# Side-chain chemistry in a minibinder for a bacterial acetyltransferase

The target was the bacterial [ribosomal protein bS18]-alanine N-acetyltransferase.

Target sequence: MPVAIRPMTRSDIEQVTLIERACQPHPWDAGIFRRELDNPDARLVVAETAGCVAAFLVSWQVLDEVEIHNVCVAPAFRRQGLARALLTDLFTATEGARHFLEVRVGNLPAVRLYESLGFVRQAVRRRYYHDGEDALVMVREAGAAGIRP

Starting minibinder sequence: MSEKLRKTLEELAEELEKIIEEAQKSGKESAEYEYYRKAGNHVILRLLRLYKETDSEEEQKAIREAAERMLETLAENFGENPEIRKILEKYMN

Computed backbone of the complex, before any changes:
């Protein structure tokens, strides 16, 4: 089935919240998504297939700096390249910008995905998460093209 | 410094305080806590837009001083964020 990437709307929030809950034990609630839909610096998109919202991405941009906030794929749609598609769409929409994010050091699948898209490891924030896990800060410079470390 | 800029800087400082309060209410294990922590960084980054919009050295200095105060407040509550500091230095120097 073809995948469509489109702006998130308020009618998507119920499905987006369910996807978010499948990604986190303590997920963002619907109110956070509604707040972000009203945030002029935020870009919220969904990946839709067969009439279903299958994944979403939330990012913030100020000038040429883009922070990736949240990328989630519904369990039934994993391993179909949806996270890569959402990230590639973001890079096209924000061409010329620098992209950065924080990810748990133990989330090796996410780290590998980001590296395949041109992100490089920049720093470690010790004990950043509540459970004591370190965060890895990753950066994709403007004009990056899938550079390997 | 213009009265409009002064008022805007005060409003951003108040927004930062509210974000910190919401993070504390959410509990450190929650995804909401991490959301509010990043929202605090976003308040600081909005100062970049104000900085770029003015040619006044007096206003630029005021914006830099506000950014340093807000960064210190975030560091006290959420820990140092060297990436935001790098971004501030890139655009404000």
């Amino acid at each position: 089935m073809p995948v469509a990437i489109r702006p998130m709307t308020r009618s998507d929030i119920e499905q987006v919240t369910l996807i978010e809950r499948a990604c986190q034990p303590h997920p963002w609630d619907a109110g956070i998504f509604r707040r972000e839909l009203d945030n002029p610096d935020a870009r919220l998109v969904v990946a839709e297939t067969a009439g279903c919202v299958a994944a979403f991405l939330v990012s913030w941009q100020v000038l040429d700096e883009v922070e990736i906030h949240n990328v989630c794929v519904a369990p039934a749609f994993r391993r179909q390249g949806l996270a890569r598609a959402l990230l590639t769409d973001l890079f096209t929409a924000t061409e010329g910008a620098r992209h950065f994010l924080e990810v748990r050091v133990g989330n090796l699948p996410a780290v590998r995905l980001y590296e395949s898209l041109g992100f490089v490891r920049q720093a470690v924030r010790r004990r950043y998460y509540h459970d004591g896990e370190d965060a890895l800060v990753m950066v994709r410079e403007a004009g990056a093209a899938g550079i390997r470390p | 410094m213009s009265e409009k800029l002064r008022k805007t800087l005060e409003e951003l400082a108040e927004e930062l305080e509210k974000i910190i309060e919401e993070a504390q209410k959410s509990g450190k294990e929650s995804a909401e806590y991490e959301y509010y922590r990043k929202a605090g960084n976003h308040v600081i980054l909005r100062l970049l837009r104000l900085y770029k919009e003015t040619d006044s050295e007096e206003e630029q200095k005021a914006i830099r001083e506000a950014a340093e105060r807000m960064l210190e407040t975030l560091a006290e509550n959420f820990g140092e964020n060297p990436e935001i500091r790098k971004i501030l230095e890139k655009y404000m120097n």

All structures and effects on binding described here were predicted by computation, and none was measured in a laboratory.

## The contact faces of helices 2 and 4

The first mutant, p.Lys86Glu, left the modelled interaction essentially unchanged. Lys86, in binder helix 4, had only grazed target Gln122, and the glutamate found no lasting partner. Reversing the charge at so loosely engaged a position apparently mattered little, and the starting design remained the baseline.

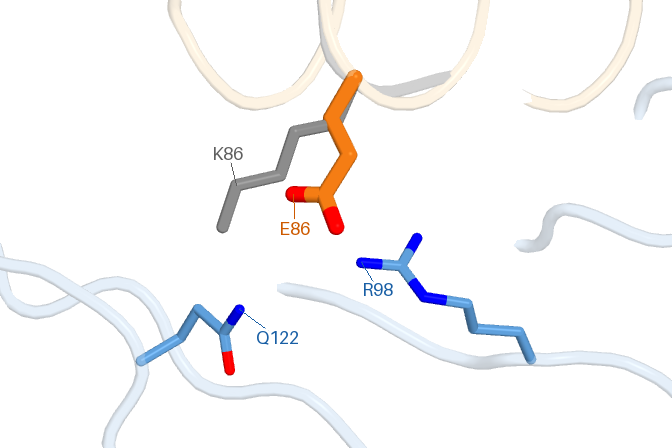
Binder p.Lys86Glu, with the old side chain in gray, the new one in orange, and target Arg98 and Gln122 in blue. Here and below, any dashes link polar atoms that lie close in one sampled model; only those that persist from model to model count as bonds in the text.

The double mutant p.Val43Phe + p.Lys52Asp, in helix 2, was computed to be neutral and was not kept. Neither valine nor phenylalanine at binder position 43 engaged the target consistently. At position 52, aspartate rested against target Leu63 as lysine had, suggesting that this contact did not depend on a particular charge.

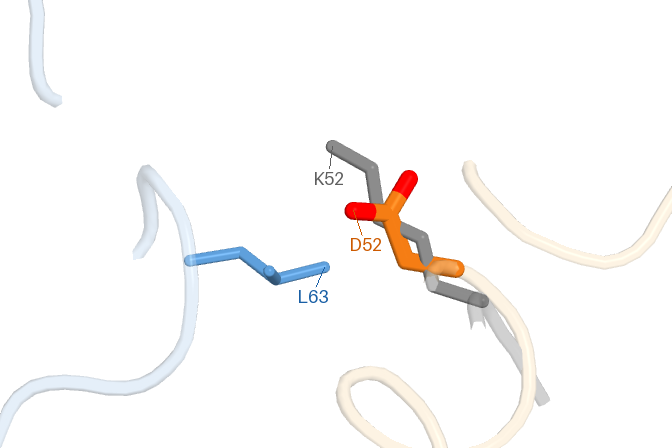
Binder p.Lys52Asp beside target Leu63.

The replacement p.Tyr35Arg was expected to reduce affinity sharply and was discarded. In helix 2, Tyr35 had laid its ring against target Trp28, Ile32 and Glu36 and formed a hydrogen bond with that glutamate. Arginine still touched Ile32 and made a salt bridge with Glu36, but it lost Trp28 and brought a positive charge near the target's own Arg35. Binder His42 also lost its hold on target Asp41. The ion pair was probably poor compensation for the missing aromatic surface and the added repulsion.

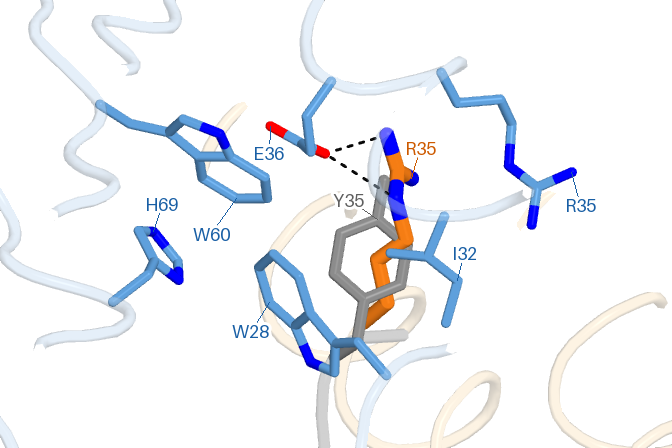
Binder p.Tyr35Arg among target Trp28, Ile32, Arg35, Glu36, Trp60 and His69.

With p.Lys28Gln + p.Glu32Asn, predicted affinity stayed about level, so the baseline stood. Binder loop position 28 brushed target His130 with either side chain. In helix 2, Glu32 had been close to the similarly charged target Asp29, whereas asparagine hydrogen-bonded to that residue and touched target Ile32. The local chemistry looked more complementary, yet the pair brought no overall benefit.

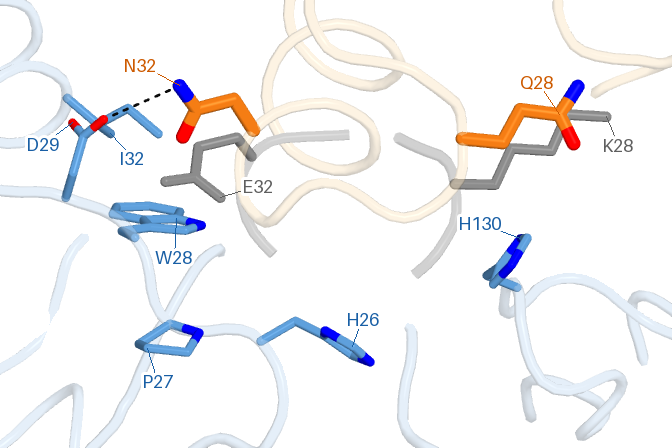
Binder p.Lys28Gln + p.Glu32Asn with nearby target residues, including Asp29, Ile32 and His130.

The modelled interaction got stronger with p.Tyr91Arg, which became the new baseline. Near the end of helix 4, tyrosine had leaned on target Leu63 and Glu65 and hydrogen-bonded to the latter. Arginine formed salt bridges with target Asp64 and Glu65, and its long, positive side chain plausibly suited these adjacent carboxylates better. Binder Lys90 gave up its own bridge to Glu65, while binder Tyr35 and Arg49 gained contact with target Trp60 and Leu63, respectively.

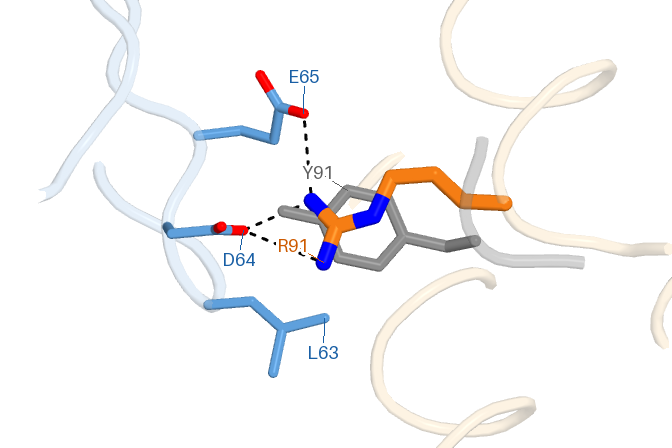
Binder p.Tyr91Arg facing target Leu63, Asp64 and Glu65.

## Aromatic surfaces and their charged neighbours

On the baseline carrying Arg91, p.Glu32Phe was computed to be unfavorable and was dropped. In this background, binder Glu32 lay against target Trp28 and Ile32. Phenylalanine kept Ile32 but exchanged Trp28 for target Asp29, and farther along helix 2, binder Leu48 lost target Leu63. A bulky nonpolar ring may have fitted poorly beside a carboxylate, which is best surrounded by water or polar groups. New salt bridges from binder Lys38 to target Glu67 and Glu102 did not rescue the mutant.

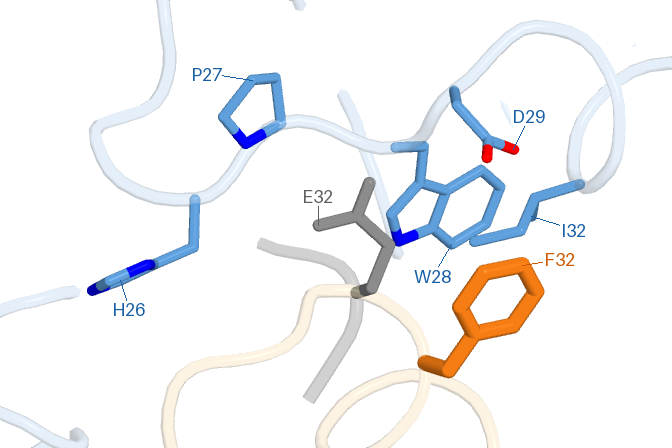
Binder p.Glu32Phe near target His26, Pro27, Trp28, Asp29 and Ile32.

The helix 4 replacement p.Glu83Gln had little effect on expected affinity and was not adopted. Glutamate's salt bridge with target Arg98 became a hydrogen bond, and contact with target Val137 and Val139 persisted. Elsewhere, binder Glu34 lost target Tyr129, and binder Arg46 lost target Asn39 and Asp41. The negative charge at position 83 thus appeared dispensable.

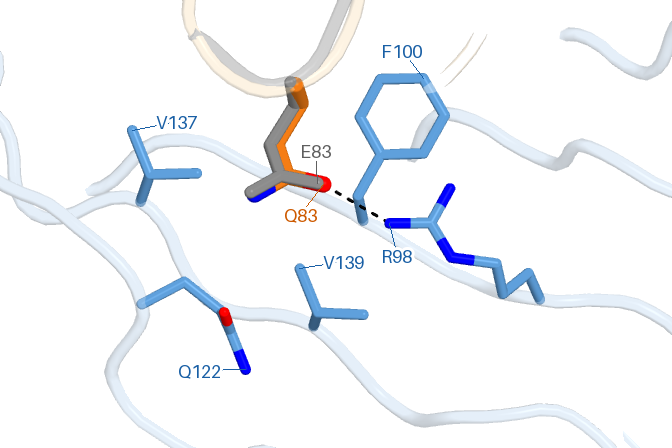
Binder p.Glu83Gln with target Arg98, Phe100, Gln122, Val137 and Val139.

Tried again, now alongside Arg91, p.Tyr35Arg made the modelled interaction weaker, and the tyrosine was retained. Here its ring reached target Trp60 and His69 as well as Trp28, Ile32 and Glu36. Arginine kept Ile32 and paired with Glu36, but it lost all the aromatic partners and again approached target Arg35. Seeing a penalty in both backgrounds supported the inference that this site preferred a ring to a positive charge.

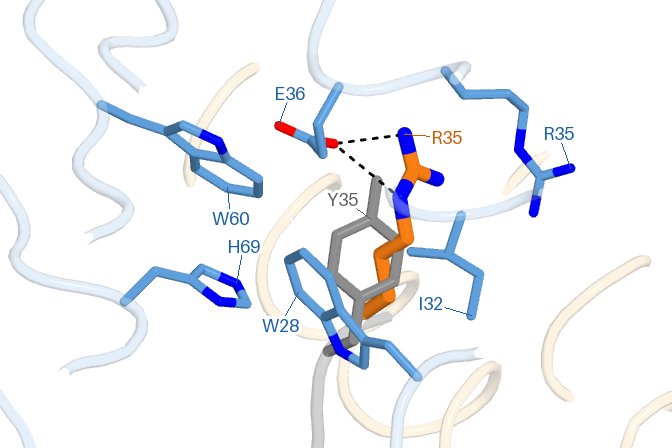
Binder p.Tyr35Arg surrounded by target Trp28, Ile32, Arg35, Glu36, Trp60 and His69.

The mutant p.Arg37Trp was expected to reduce affinity and was set aside. From helix 2, Arg37 had lain along target Tyr128 and hydrogen-bonded to both its backbone and its side chain. Tryptophan preserved the side-chain interactions and reached target Arg125, but the backbone bond disappeared. Binder Tyr35 also lost target Trp60, and binder Leu48 lost target Leu63. The rigid indole may have been unable to match arginine's bonding geometry without disturbing the helix's fit.

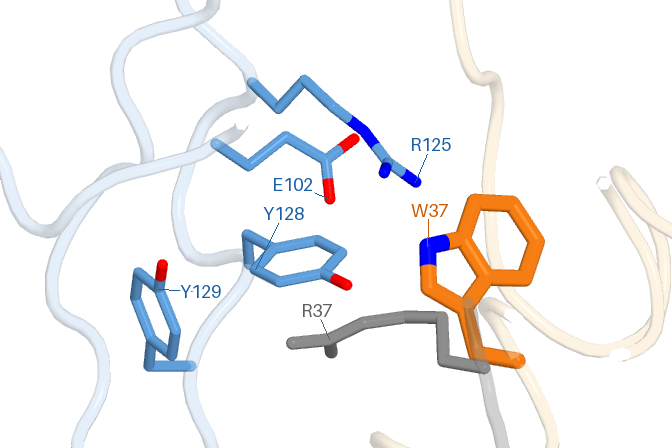
Binder p.Arg37Trp beside target Glu102, Arg125, Tyr128 and Tyr129.

The charge reversal p.Glu83Lys was computed to be strongly unfavorable, leaving the baseline as it was. Binder position 83 lost its salt bridge with target Arg98 and its contact with Val137 and Val139. Lysine instead touched target Phe100 and paired with target Glu67. A plausible reading is that a positive side chain was unwelcome near Arg98 and turned away, abandoning the valines for a salt bridge that did not repay the loss.

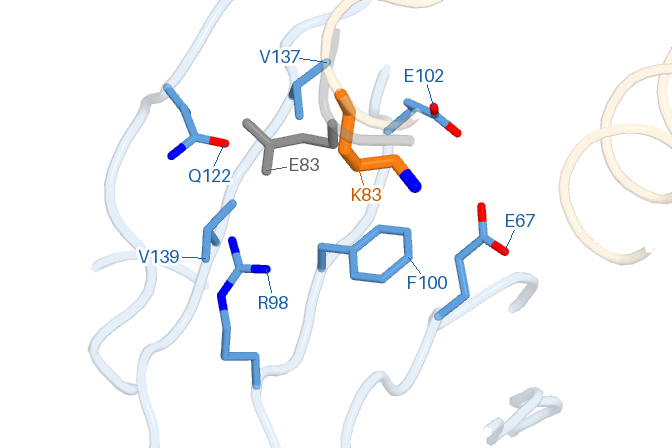
Binder p.Glu83Lys amid target residues including Glu67, Arg98, Phe100, Val137 and Val139.

The modelled interaction hardly changed with p.Lys38Val, which was not carried forward. In helix 2, lysine had touched target Trp60 and His69, while the shorter valine reached only His69. Binder Asn41 gained contact with target Glu67, but other contacts lapsed, including that of binder Tyr35 with Trp60. The contacts did not explain why these losses were tolerated.

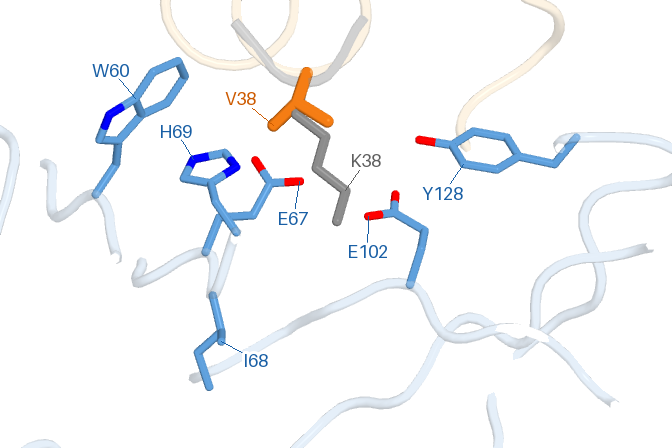
Binder p.Lys38Val with surrounding target residues, including Trp60, Glu67, His69 and Glu102.

The replacement p.Glu83Ile was expected to enhance affinity, and it joined Arg91 in the baseline. Isoleucine gave up the salt bridge with target Arg98 but nestled against target Phe100, Val137 and Val139 together. Binder Pro82 gained contact with target Ala123 and binder Lys38 paired with target Glu102, although binder Arg46 lost its bonds to target Asn39 and Asp41.

Taken together, the variants at position 83 suggested that covering this nonpolar patch on the target's strands mattered more than pairing charges. Glutamine kept the valines and changed little, lysine left them and fared much worse, and isoleucine offered a hydrocarbon surface to the whole patch.

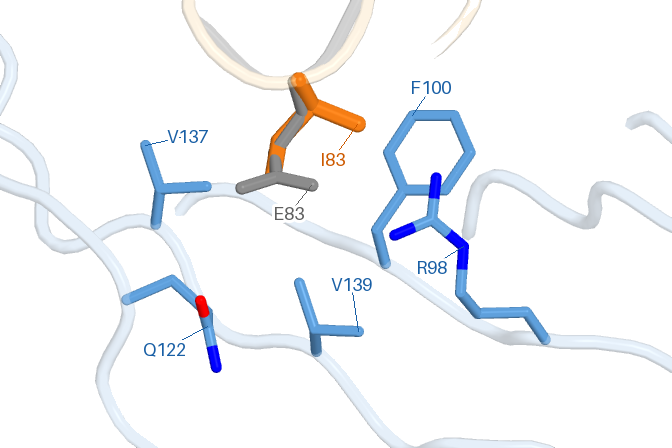
Binder p.Glu83Ile with target Arg98, Phe100, Gln122, Val137 and Val139.

The combination p.Glu34Met + p.Lys86Glu was computed to be favorable, and both replacements entered the baseline. In helix 2, methionine lay against target Tyr129 as glutamate had, perhaps offering the ring a more suitable nonpolar neighbour. In helix 4, position 86 exchanged a glancing contact with target Gln122 for a salt bridge with target Arg98.

Glu86 had found no such partner in the first mutant, when the binder still carried Glu83, so Ile83 may have freed Arg98 for a new pairing. Neither replacement was tested alone on this baseline, however, and the gain could not be assigned to either.

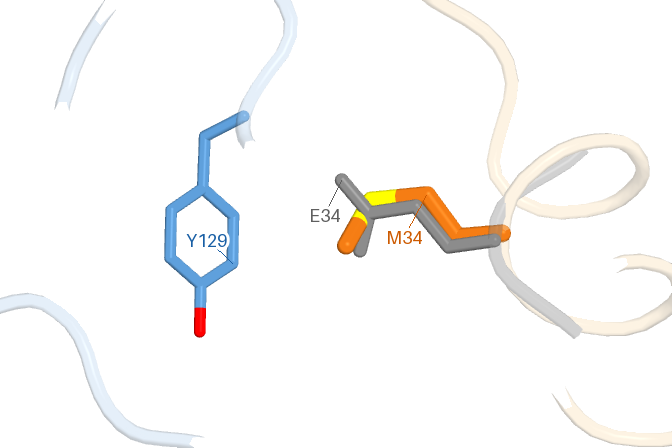
Binder p.Glu34Met next to target Tyr129.

## The approach to helix 4

The modelled interaction got weaker with p.Asn81Ala + p.Pro82Glu, and the pair was rejected. Binder Asn81, in the loop, had rested against target Arg125, while Pro82, at the start of helix 4, met target Ala123 and Arg125. The new alanine only skimmed Arg125, and the glutamate only skimmed Ala123. Among other shifts, binder Arg37 lost a hydrogen bond to target Tyr128 and came near the positive Arg125. Asparagine followed by proline often stabilizes the start of a helix, so the local shape may have suffered, although the two effects were not separated.

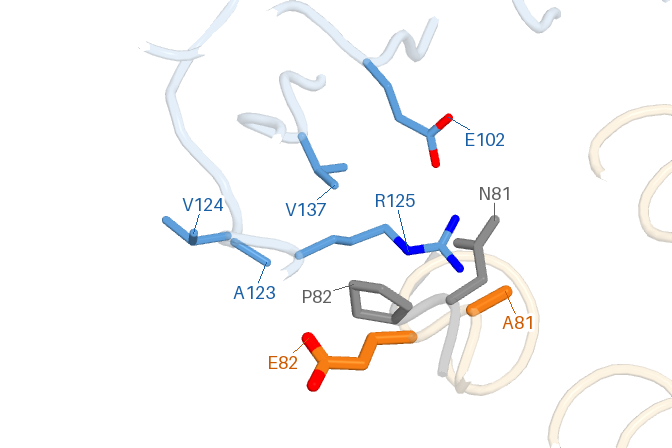
Binder p.Asn81Ala + p.Pro82Glu near target Glu102, Ala123, Val124, Arg125 and Val137.

## Along helices 1 and 2

The mutant p.Glu53Lys was computed to be neutral and was not kept. Neither side chain at this helix 2 position made lasting contact with the target, consistent with the indifference to charge.

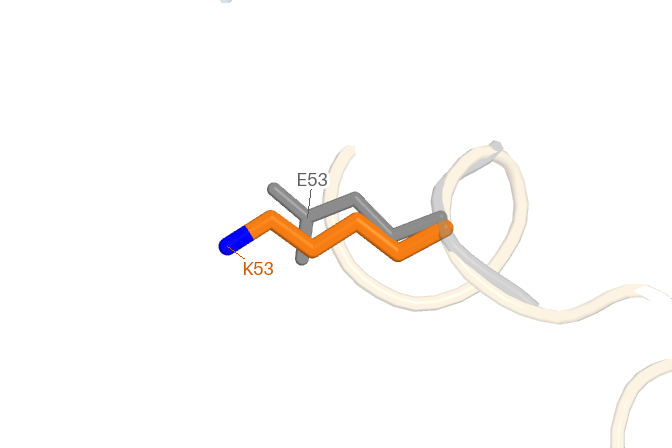
Binder p.Glu53Lys, with no target residue near enough to be shown.

Expected affinity held steady with p.Gln24Asn, and the baseline was unchanged. This helix 1 position stayed off the interface with either amide. Binder Met34 lost contact with target Tyr129, at no evident cost.

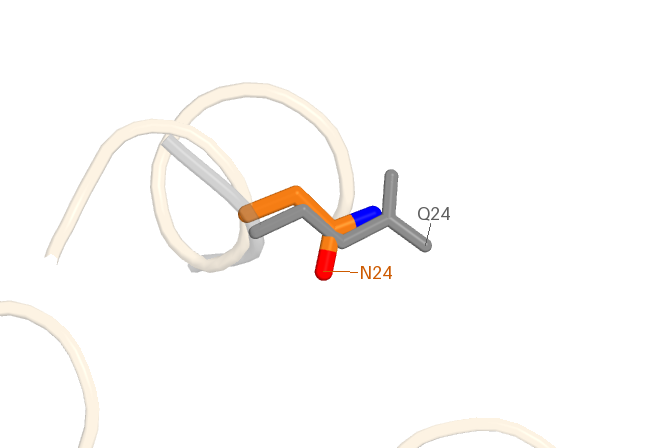
Binder p.Gln24Asn, with no target residue within drawing range.

The replacement p.Asn41Gly left the modelled interaction about as strong as before and was not adopted. Removing this helix 2 side chain eliminated a hydrogen bond to target Glu67. Binder Met34 also lost target Tyr129, and binder Ile83 lost target Val139. The hydrogen bond may have been worth little, since polar groups must give up bonds to water in order to pair with each other.

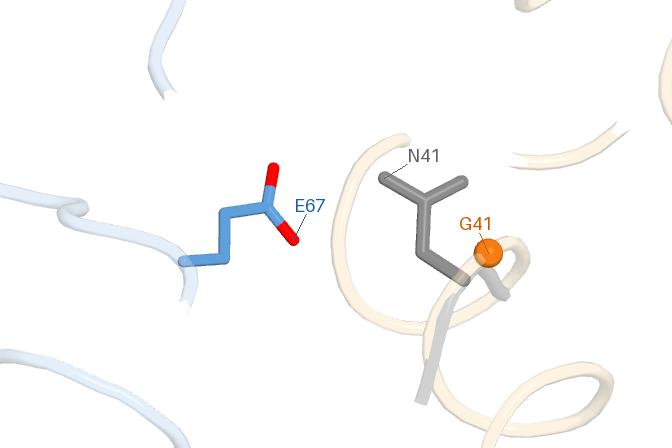
Binder p.Asn41Gly opposite target Glu67.

## The interface as a whole

The best design carried p.Glu34Met + p.Glu83Ile + p.Lys86Glu + p.Tyr91Arg. Its modelled interaction was far stronger than that of the starting design, and its interface was predicted with confidence.

Final minibinder sequence: MSEKLRKTLEELAEELEKIIEEAQKSGKESAEYMYYRKAGNHVILRLLRLYKETDSEEEQKAIREAAERMLETLAENFGENPIIREILEKRMN

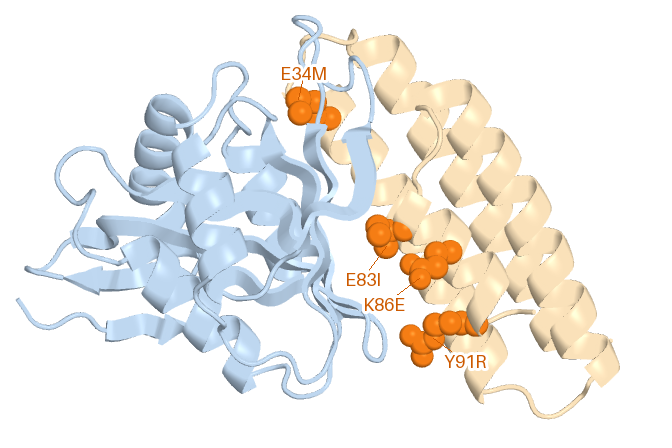
The final complex, with the target in pale blue, the binder in pale orange and the side chains that differ from the start as orange spheres.

On binder helix 2, the predictions favored tyrosine at position 35, with its ring against target Trp28 and Ile32 and a hydrogen bond to Glu36, and arginine at 37, able to bond to the backbone of target Tyr128. Binder His42, Leu45 and Arg49 extended this face across target Asp41, Trp60 and Val62, but they were never varied. Ahead of and at the start of helix 4, the predictions favored keeping Asn81 and Pro82 together against target Arg125.

Along helix 4, they favored a nonpolar side chain such as isoleucine at 83 for target Phe100, Val137 and Val139, and a positive one such as arginine at 91 for target Asp64 and Glu65. With those in place, glutamate at 86 facing target Arg98 and methionine at 34 facing target Tyr129 were favored as a pair.

The replacements tried at binder positions 38, 41 and 52, or away from the interface, made little computed difference. The choices to avoid, according to the predictions, were arginine at 35, lysine at 83, bulky rings at 32 and 37, and the joint loss of Asn81 and Pro82.